# Reading a nanobody's interface with a bacterial MazG protein

The starting design was a 121-residue nanobody that sat across helices and adjoining loops of its target, a bacterial protein containing the putative catalytic core domain of the NTP pyrophosphohydrolase MazG. All structures and binding outcomes here were predicted by computer, and none was measured.

Target sequence: MTNTEELIAEGLTAFTLMAHNNSRAAGWYSDLETGEALDRNVPEMMALIHSEISEALEAFRKNLKDEKLPERDGVEVELADAMIRIADLAAYLRCDIGAAVIQKMRFNKTREDHKIQNRKQGGKKF

Starting nanobody: EVQLVESGGGVVQPGGSLRLSCAASGFIISKDIMYWYRQAAGIERELIASILGSRGRYYVDSVKGRFTISRDNSENTMYLQMNSLRAEDTGLYYCAAEILSGVLGRDIMYWGQGTLVTVSS

The predicted pose of the binder on its target:
């Protein structure tokens, strides 16, 4: 990795741990009455990430500001919410998300279906 | 059976250093999230650092730059290097492991017994 890529991978992984620690401190991983560890529903956690993206789409369509942070666009805040949920889930699943992001970005630079010329000739449009 | 045993605590002068160890058994430390917490007298236990994978490190502001969390996978042991120690670092230091049991299973916290660090004035 380059020095920049290493800094980004370290930052992403630190963000993952911070988001997860905050979720645990807020009681999302234990029963509020008994204190016992909860079984988490991973498909449900993924669905909540989708809900934040849906909120971002609505904010974009309606040009909304955020209700709680009114100086920010709603799109910006909902995308941040999605990132926080992804980070929390990534730590829960023990993903090495920082390394995975860098590896995937490097791979995408060389993919034939991402190159501009191949996209003009019927490659991947998204 | 998951077990965590801390060692390396002791009495040290301000500005000094200590290295704490957390020997783990019953699970593989490289695959789960591990933590150092500390508890001063009359205060709730507080998170100070956590580690995940090859590069995941998180530190609270009060120890960042002075403390380093690390692990040795061949010895199944986590460490906390504490430098530039201050009187306010005095307390009982616990290691903890957050272990995910099974697919979609429980995310359970296991705790060591603690090792005492005293920074004498």
């Amino acid at each position: 990795m380059t020095n920049t890529e290493e800094l980004i991978a370290e930052g992403l992984t630190a963000f993952t741990l911070m988001a997860h620690n905050n979720s645990r401190a807020a009681g999302w991983y234990s029963d509020l009455e008994t204190g016992e560890a909860l079984d988490r529903n991973v498909p449900e956690m993924m669905a909540l990430i989708h809900s934040e993206i849906s909120e971002a789409l609505e904010a974009f369509r309606k040009n909304l500001k955020d209700e709680k942070l009114p100086e920010r666009d709603g799109v910006e805040v909902e995308l941040a919410d999605a990132m926080i949920r992804i980070a929390d889930l990534a730590a829960y699943l023990r993903c090495d998300i920082g390394a995975a992001v860098i590896q995937k970005m490097r791979f995408n630079k060389t993919r034939e279906d991402h190159k501009i010329q191949n996209r003009k000739q019927g490659g991947k449009k998204f | 059976e998951v077990q965590l045993v801390e060692s390396g605590g002791g009495v040290v002068q301000p500005g000094g250093s200590l290295r704490l160890s957390c020997a783990a058994s019953g699970f593989i430390i490289s695959k789960d999230i591990m933590y150092w917490y500390r508890q001063a007298a009359g205060i709730e236990r507080e998170l100070i650092a956590s580690i995940l994978g090859s590069r995941g490190r998180y530190y609270v502001d009060s120890v960042k730059g002075r403390f380093t969390i690390s692990r040795d996978n061949s010895e199944n042991t986590m460490y906390l290097q504490m430098n530039s120690l201050r009187a306010e670092d005095t307390g009982l230091y616990y290691c903890a492991a957050e272990i995910l049991s099974g697919v979609l299973g429980r995310d359970i916290m296991y705790w060591g017994q603690g090792t005492l660090v005293t920074v004498s004035s």

Residues are numbered sequentially along each chain, without an antibody numbering scheme. All three binding loops, or CDRs, converged on target R94. Binder D32, E98 and D107 formed salt bridges with it, while binder I33 and L52 lay against it. In CDR2, Y58 covered target L17 and M18. CDR3 also reached target H20, R24, D39 and Y92, and framework residue L47 rested on target N21. Every mutation below was made in the binder.

## 1. D to Y at position 107

With D changed to Y at position 107 in CDR3, predicted affinity fell. The aspartate had lain against target Y92 and paired with target R94. Tyrosine kept the first contact but could not form the salt bridge, and binder L100 lost its own contact with Y92. The large ring may have crowded the loop. The starting design was kept.

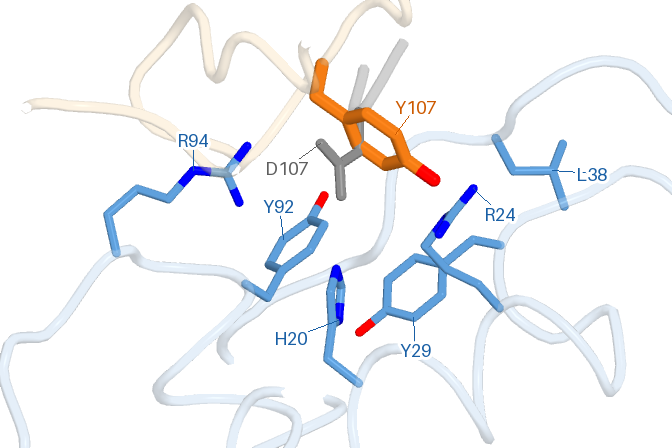
D to Y at position 107, with the old side chain gray, the new one orange, and target residues including Y92 and R94 blue. These views use one predicted model apiece and draw its polar contacts as dashes; some don't hold up in repeat predictions, and the text doesn't count them.

## 2. D to F at position 32, G to E at position 105

This mutant combined D to F at position 32 with G to E at position 105, and it scored far below the starting design. In CDR1, D32 had paired with target R94, while in CDR3 the G105 backbone had hydrogen-bonded to target Y92. Phenylalanine cannot make a salt bridge, but the mutant could not be placed reliably on the target, and neither mutation could be singled out.

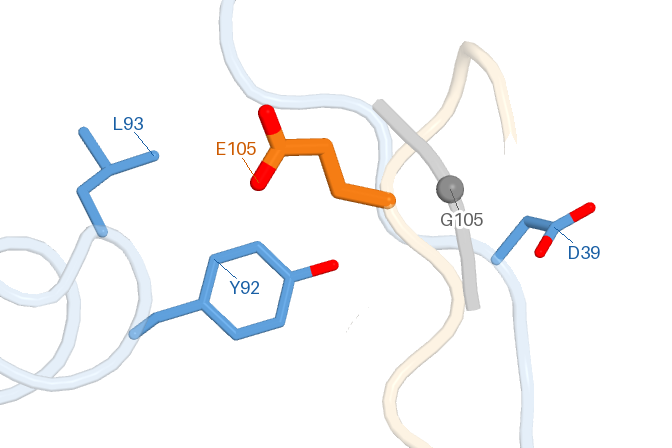
G to E at position 105, with target D39, Y92 and L93.

## 3. Y to F at position 58

Predicted binding was essentially unchanged by Y to F at position 58. Either ring at this CDR2 position covered the hydrophobic target residues L17 and M18, suggesting that the tyrosine hydroxyl contributed little. The starting design remained the best so far.

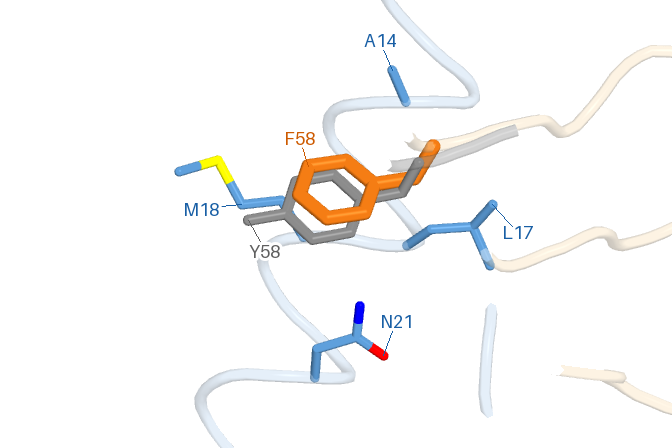
Y to F at position 58, with target A14, L17, M18 and N21.

## 4. D to E at position 32, G to T at position 105

When D to E at position 32 was paired with G to T at position 105, the modelled interface improved. The longer acid preserved the salt bridge to target R94. Position 105 exchanged its backbone hydrogen bond to target Y92 for one to the backbone of target R40, and the backbone of binder L104 took over the bond to Y92. Binder R55 also gained contact with target E6.

CDR3 may thus have been better anchored, although the two mutations were not tested separately. Both were carried forward.

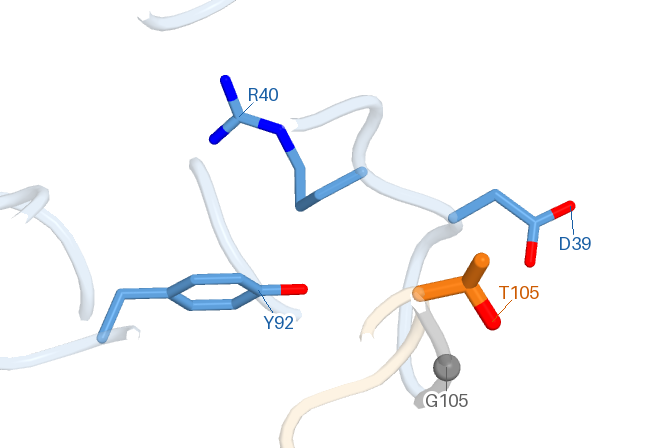
G to T at position 105, with target D39, R40 and Y92.

## 5. K to D at position 31, I to A at position 33, E to L at position 98

Together, K to D at position 31, I to A at position 33 and E to L at position 98 greatly reduced predicted binding relative to the best design so far. Binder K31 had only grazed target R94, but I33 had nestled against target A91 and R94. Binder E98 had hydrogen-bonded to target H20, paired with target R24 and made a backbone hydrogen bond to R94.

Alanine offers less packing surface, and leucine cannot replace a carboxylate's polar bonds. Either loss could have mattered, but no trustworthy bound structure emerged.

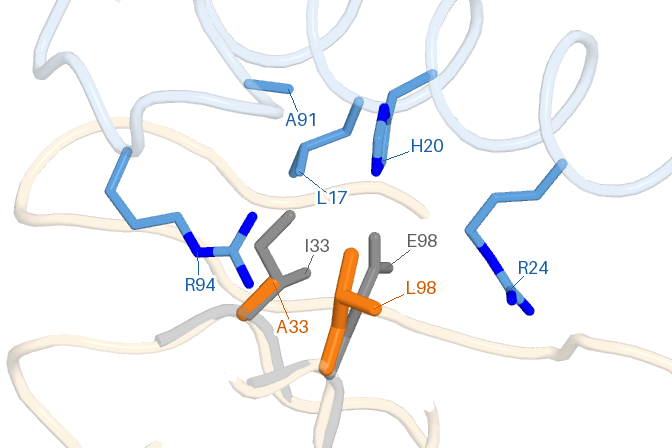
E to L at position 98 and I to A at position 33, laid onto the earlier design's pose, with target H20, R24, A91 and R94.

## 6. I to D at position 33, D to R at position 107

The mutant carrying I to D at position 33 and D to R at position 107 scored below the best design so far. Binder D33 gained a salt bridge to target R94 but gave up contact with target A91. Binder R107 hydrogen-bonded to target Y92, yet put a positive charge beside R94 where an acid had been.

The nanobody shifted, bringing its Y35 onto target R24 and taking its L52 off R94. The new bonds apparently did not offset the repulsion and lost packing.

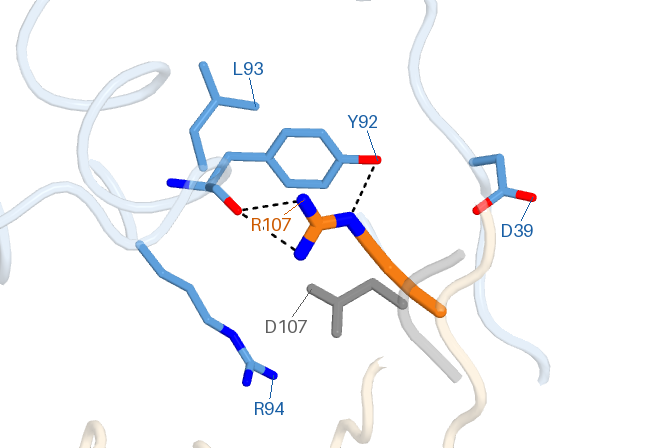
D to R at position 107, with the old binder laid onto the new pose, near target D39, Y92, L93 and R94.

## 7. R to M at position 55, L to I at position 100, M to H at position 109

Predicted affinity fell sharply with the combination of R to M at position 55, L to I at position 100 and M to H at position 109.

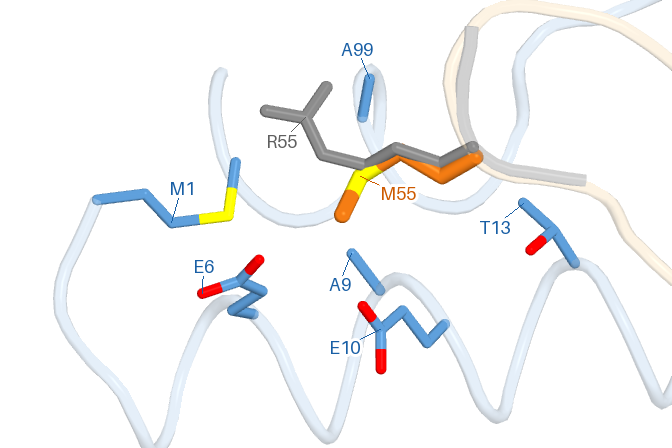
R to M at position 55, with target E6, A9 and E10.

## 8. D to A at position 107

Changing D to A at position 107 was computed to be favorable. Alanine stayed against target Y92 but gave up a hydrogen bond to target H20 and the salt bridge to target R94. Meanwhile, the backbone of binder R106 gained a hydrogen bond to Y92, and binder R55 lost its packing against target E6.

Burying a charge means stripping away water, and a salt bridge does not always repay that cost. A small neutral residue may also have let the loop settle as tyrosine could not. This mutant became the best design so far.

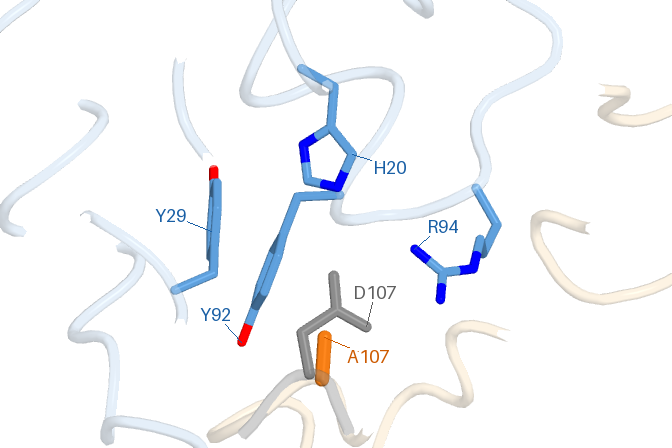
D to A at position 107, with target H20, Y29, Y92 and R94.

## 9. M to Q at position 109

After M to Q at position 109 in CDR3, the modelled interface deteriorated. Methionine had rested on target R24, and glutamine kept that contact while adding a hydrogen bond. Arginine has a hydrocarbon stem as well as a charged tip, so a nonpolar neighbor may have suited it better. Methionine was retained.

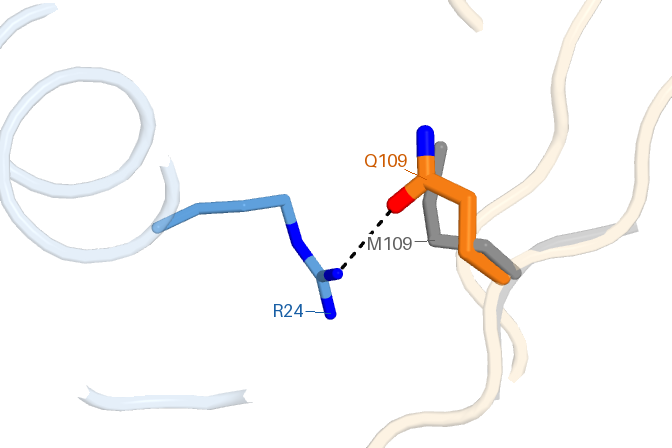
M to Q at position 109, with target R24.

## 10. I to T at position 51, Y to M at position 58, R to S at position 106

Combining I to T at position 51, Y to M at position 58 and R to S at position 106 reduced predicted binding. Position 51 remained peripheral, and binder M58 still covered target L17 and M18. The clearest difference was at position 106, where arginine had contacted target A37, paired with target D39 and made a backbone bond to target Y92. Serine merely brushed these residues, a plausible cause of the decline, though not an isolated one.

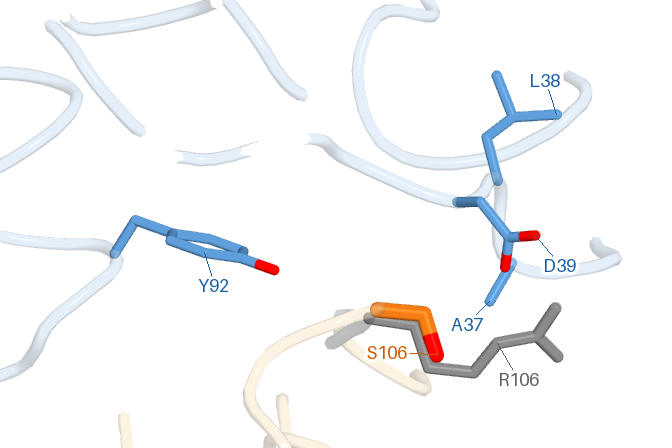
R to S at position 106, with target A37, L38, D39 and Y92.

## 11. L to E at position 100, A to Y at position 107

With L to E at position 100 and A to Y at position 107, the mutant scored far below the best design so far. Leucine had leaned on target Y92, whereas glutamate found no stable partner. The new tyrosine pressed against target Y92 and R94. Binder E98 lost its salt bridge to R94 and its packing against target H20, and a backbone bond to Y92 passed from binder L104 to T105. Added charge and bulk together seem to have disturbed CDR3.

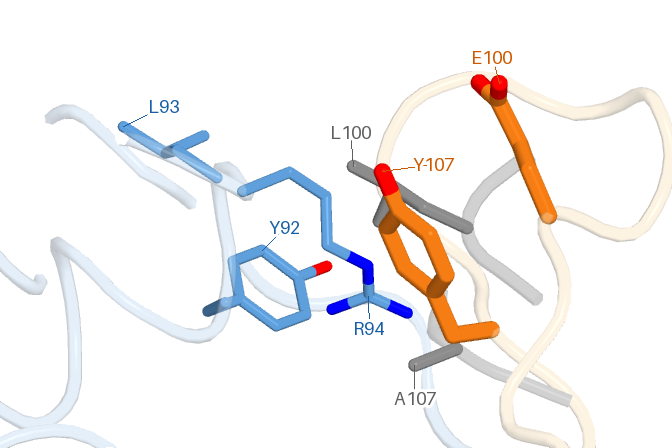
A to Y at position 107 and L to E at position 100, with target Y92, L93 and R94.

## 12. L to F at position 100, T to V at position 105

The pairing of L to F at position 100 with T to V at position 105 was computed to be unfavorable. Valine preserved the backbone bond to target R40. Phenylalanine touched target Y92 and R94, but binder A107 lost its packing against Y92, and binder R106 its backbone bond there. The ring may have displaced its neighbors, although losing the threonine hydroxyl could also have mattered.

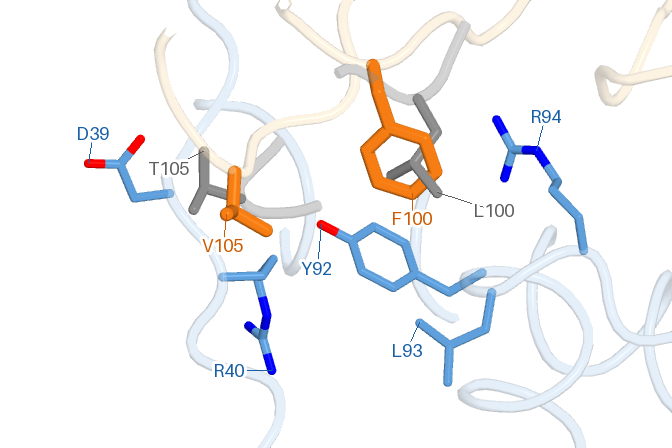
T to V at position 105 and L to F at position 100, with target R40, Y92 and R94.

## 13. K to S at position 31, I to L at position 51, T to N at position 105

With K to S at position 31, I to L at position 51 and T to N at position 105, predicted affinity rose. Positions 31 and 51 still only grazed target R94 and L17, respectively, and asparagine kept the backbone bond to target R40. These contacts did not explain the gain. All three mutations were carried forward.

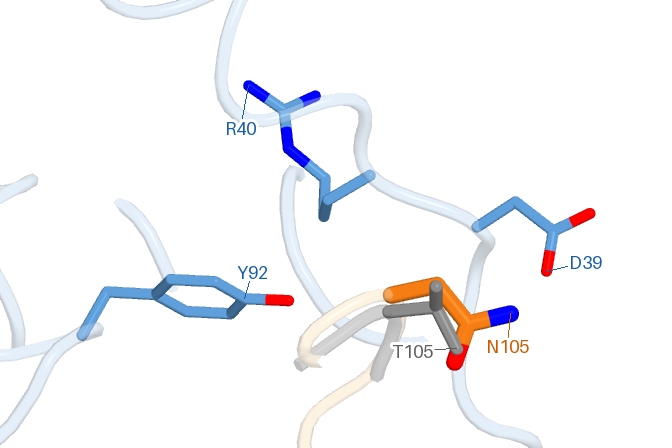
T to N at position 105, with target D39, R40 and Y92.

## 14. S to K at position 31

The reversal S to K at position 31 left predicted binding about the same. Neither residue made much contact with target R94. The preceding gain therefore probably came from position 51, position 105 or both. Serine stayed.

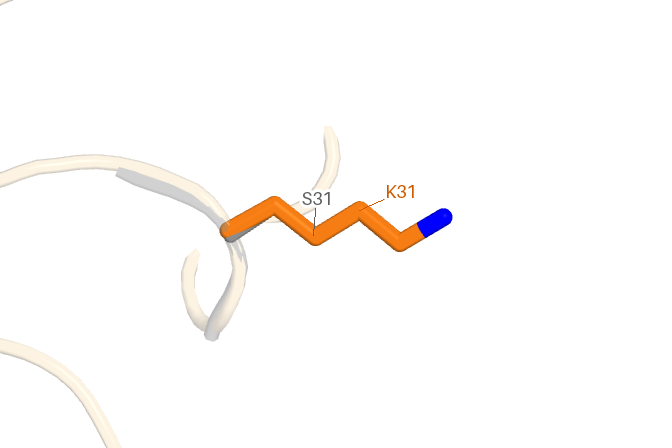
S to K at position 31, with no target residue near enough to be drawn.

## 15. M to Q at position 109

Made in the updated design, M to Q at position 109 again reduced predicted binding. Glutamine hydrogen-bonded to target R24 but this time lost the packing against it, while binder R55 gained contact with target E10. A similar outcome in two backgrounds strengthened the inference that a nonpolar side chain suited this spot.

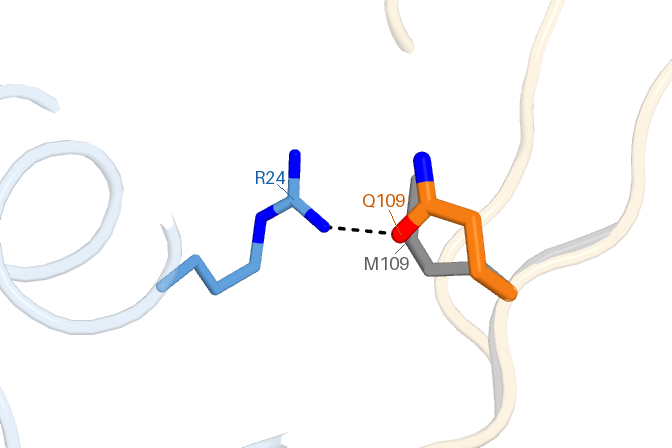
M to Q at position 109, beside target R24.

## 16. Y to D at position 35, L to D at position 100, A to M at position 107

On combining Y to D at position 35, L to D at position 100 and A to M at position 107, the modelled interface deteriorated greatly. In CDR1, the previously peripheral position 35 formed a salt bridge with target R24 while binder E98 lost its own, suggesting competition between the acids. Binder D100 held no lasting contact, and M107 lay against target Y92 and R94. A backbone bond to Y92 moved from binder L104 to N105, echoing mutant 11, which also had an acid at 100 and bulk at 107.

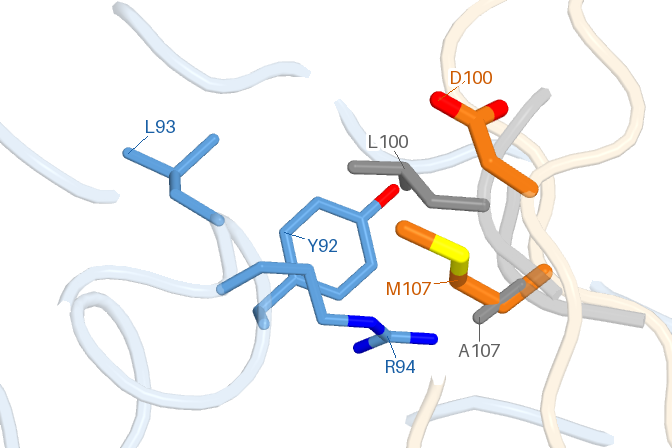
A to M at position 107 and L to D at position 100, with target Y92, L93 and R94.

## What this target wants from a binder

Mutant 13 was the best overall and scored far above the start. It carried S31, E32, L51, N105 and A107, and its interface was predicted with confidence.

Final nanobody: EVQLVESGGGVVQPGGSLRLSCAASGFIISSEIMYWYRQAAGIERELIASLLGSRGRYYVDSVKGRFTISRDNSENTMYLQMNSLRAEDTGLYYCAAEILSGVLNRAIMYWGQGTLVTVSS

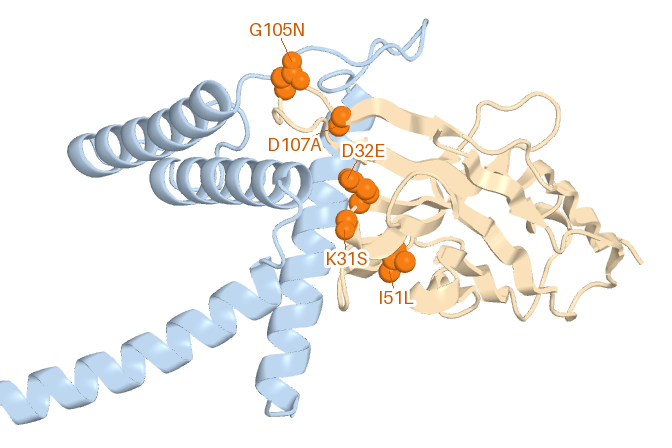
The final complex, with the target pale blue, the binder pale orange, and side chains that differ from the start as orange spheres.

The predictions favored surrounding target R94 with acids at binder positions 32 and 98 and hydrophobic side chains at 33 and 52, with E98 also engaging target H20 and R24. Either tyrosine or phenylalanine at 58 served to cover target L17 and M18. Against target Y92, they favored leucine at 100 and a small neutral residue at 107, supported by backbone bonds from 104 and 106. The preferred CDR3 also had asparagine at 105, bonded through its backbone to target R40, arginine at 106 facing target D39, and methionine at 109 against target R24.

The models argued against bulk at 107 and glutamine at 109. Less directly, from combined mutations, they disfavored acids at 100 and removing the charges at 32, 98 or 106. An added hydrogen bond or salt bridge did not by itself ensure better predicted binding.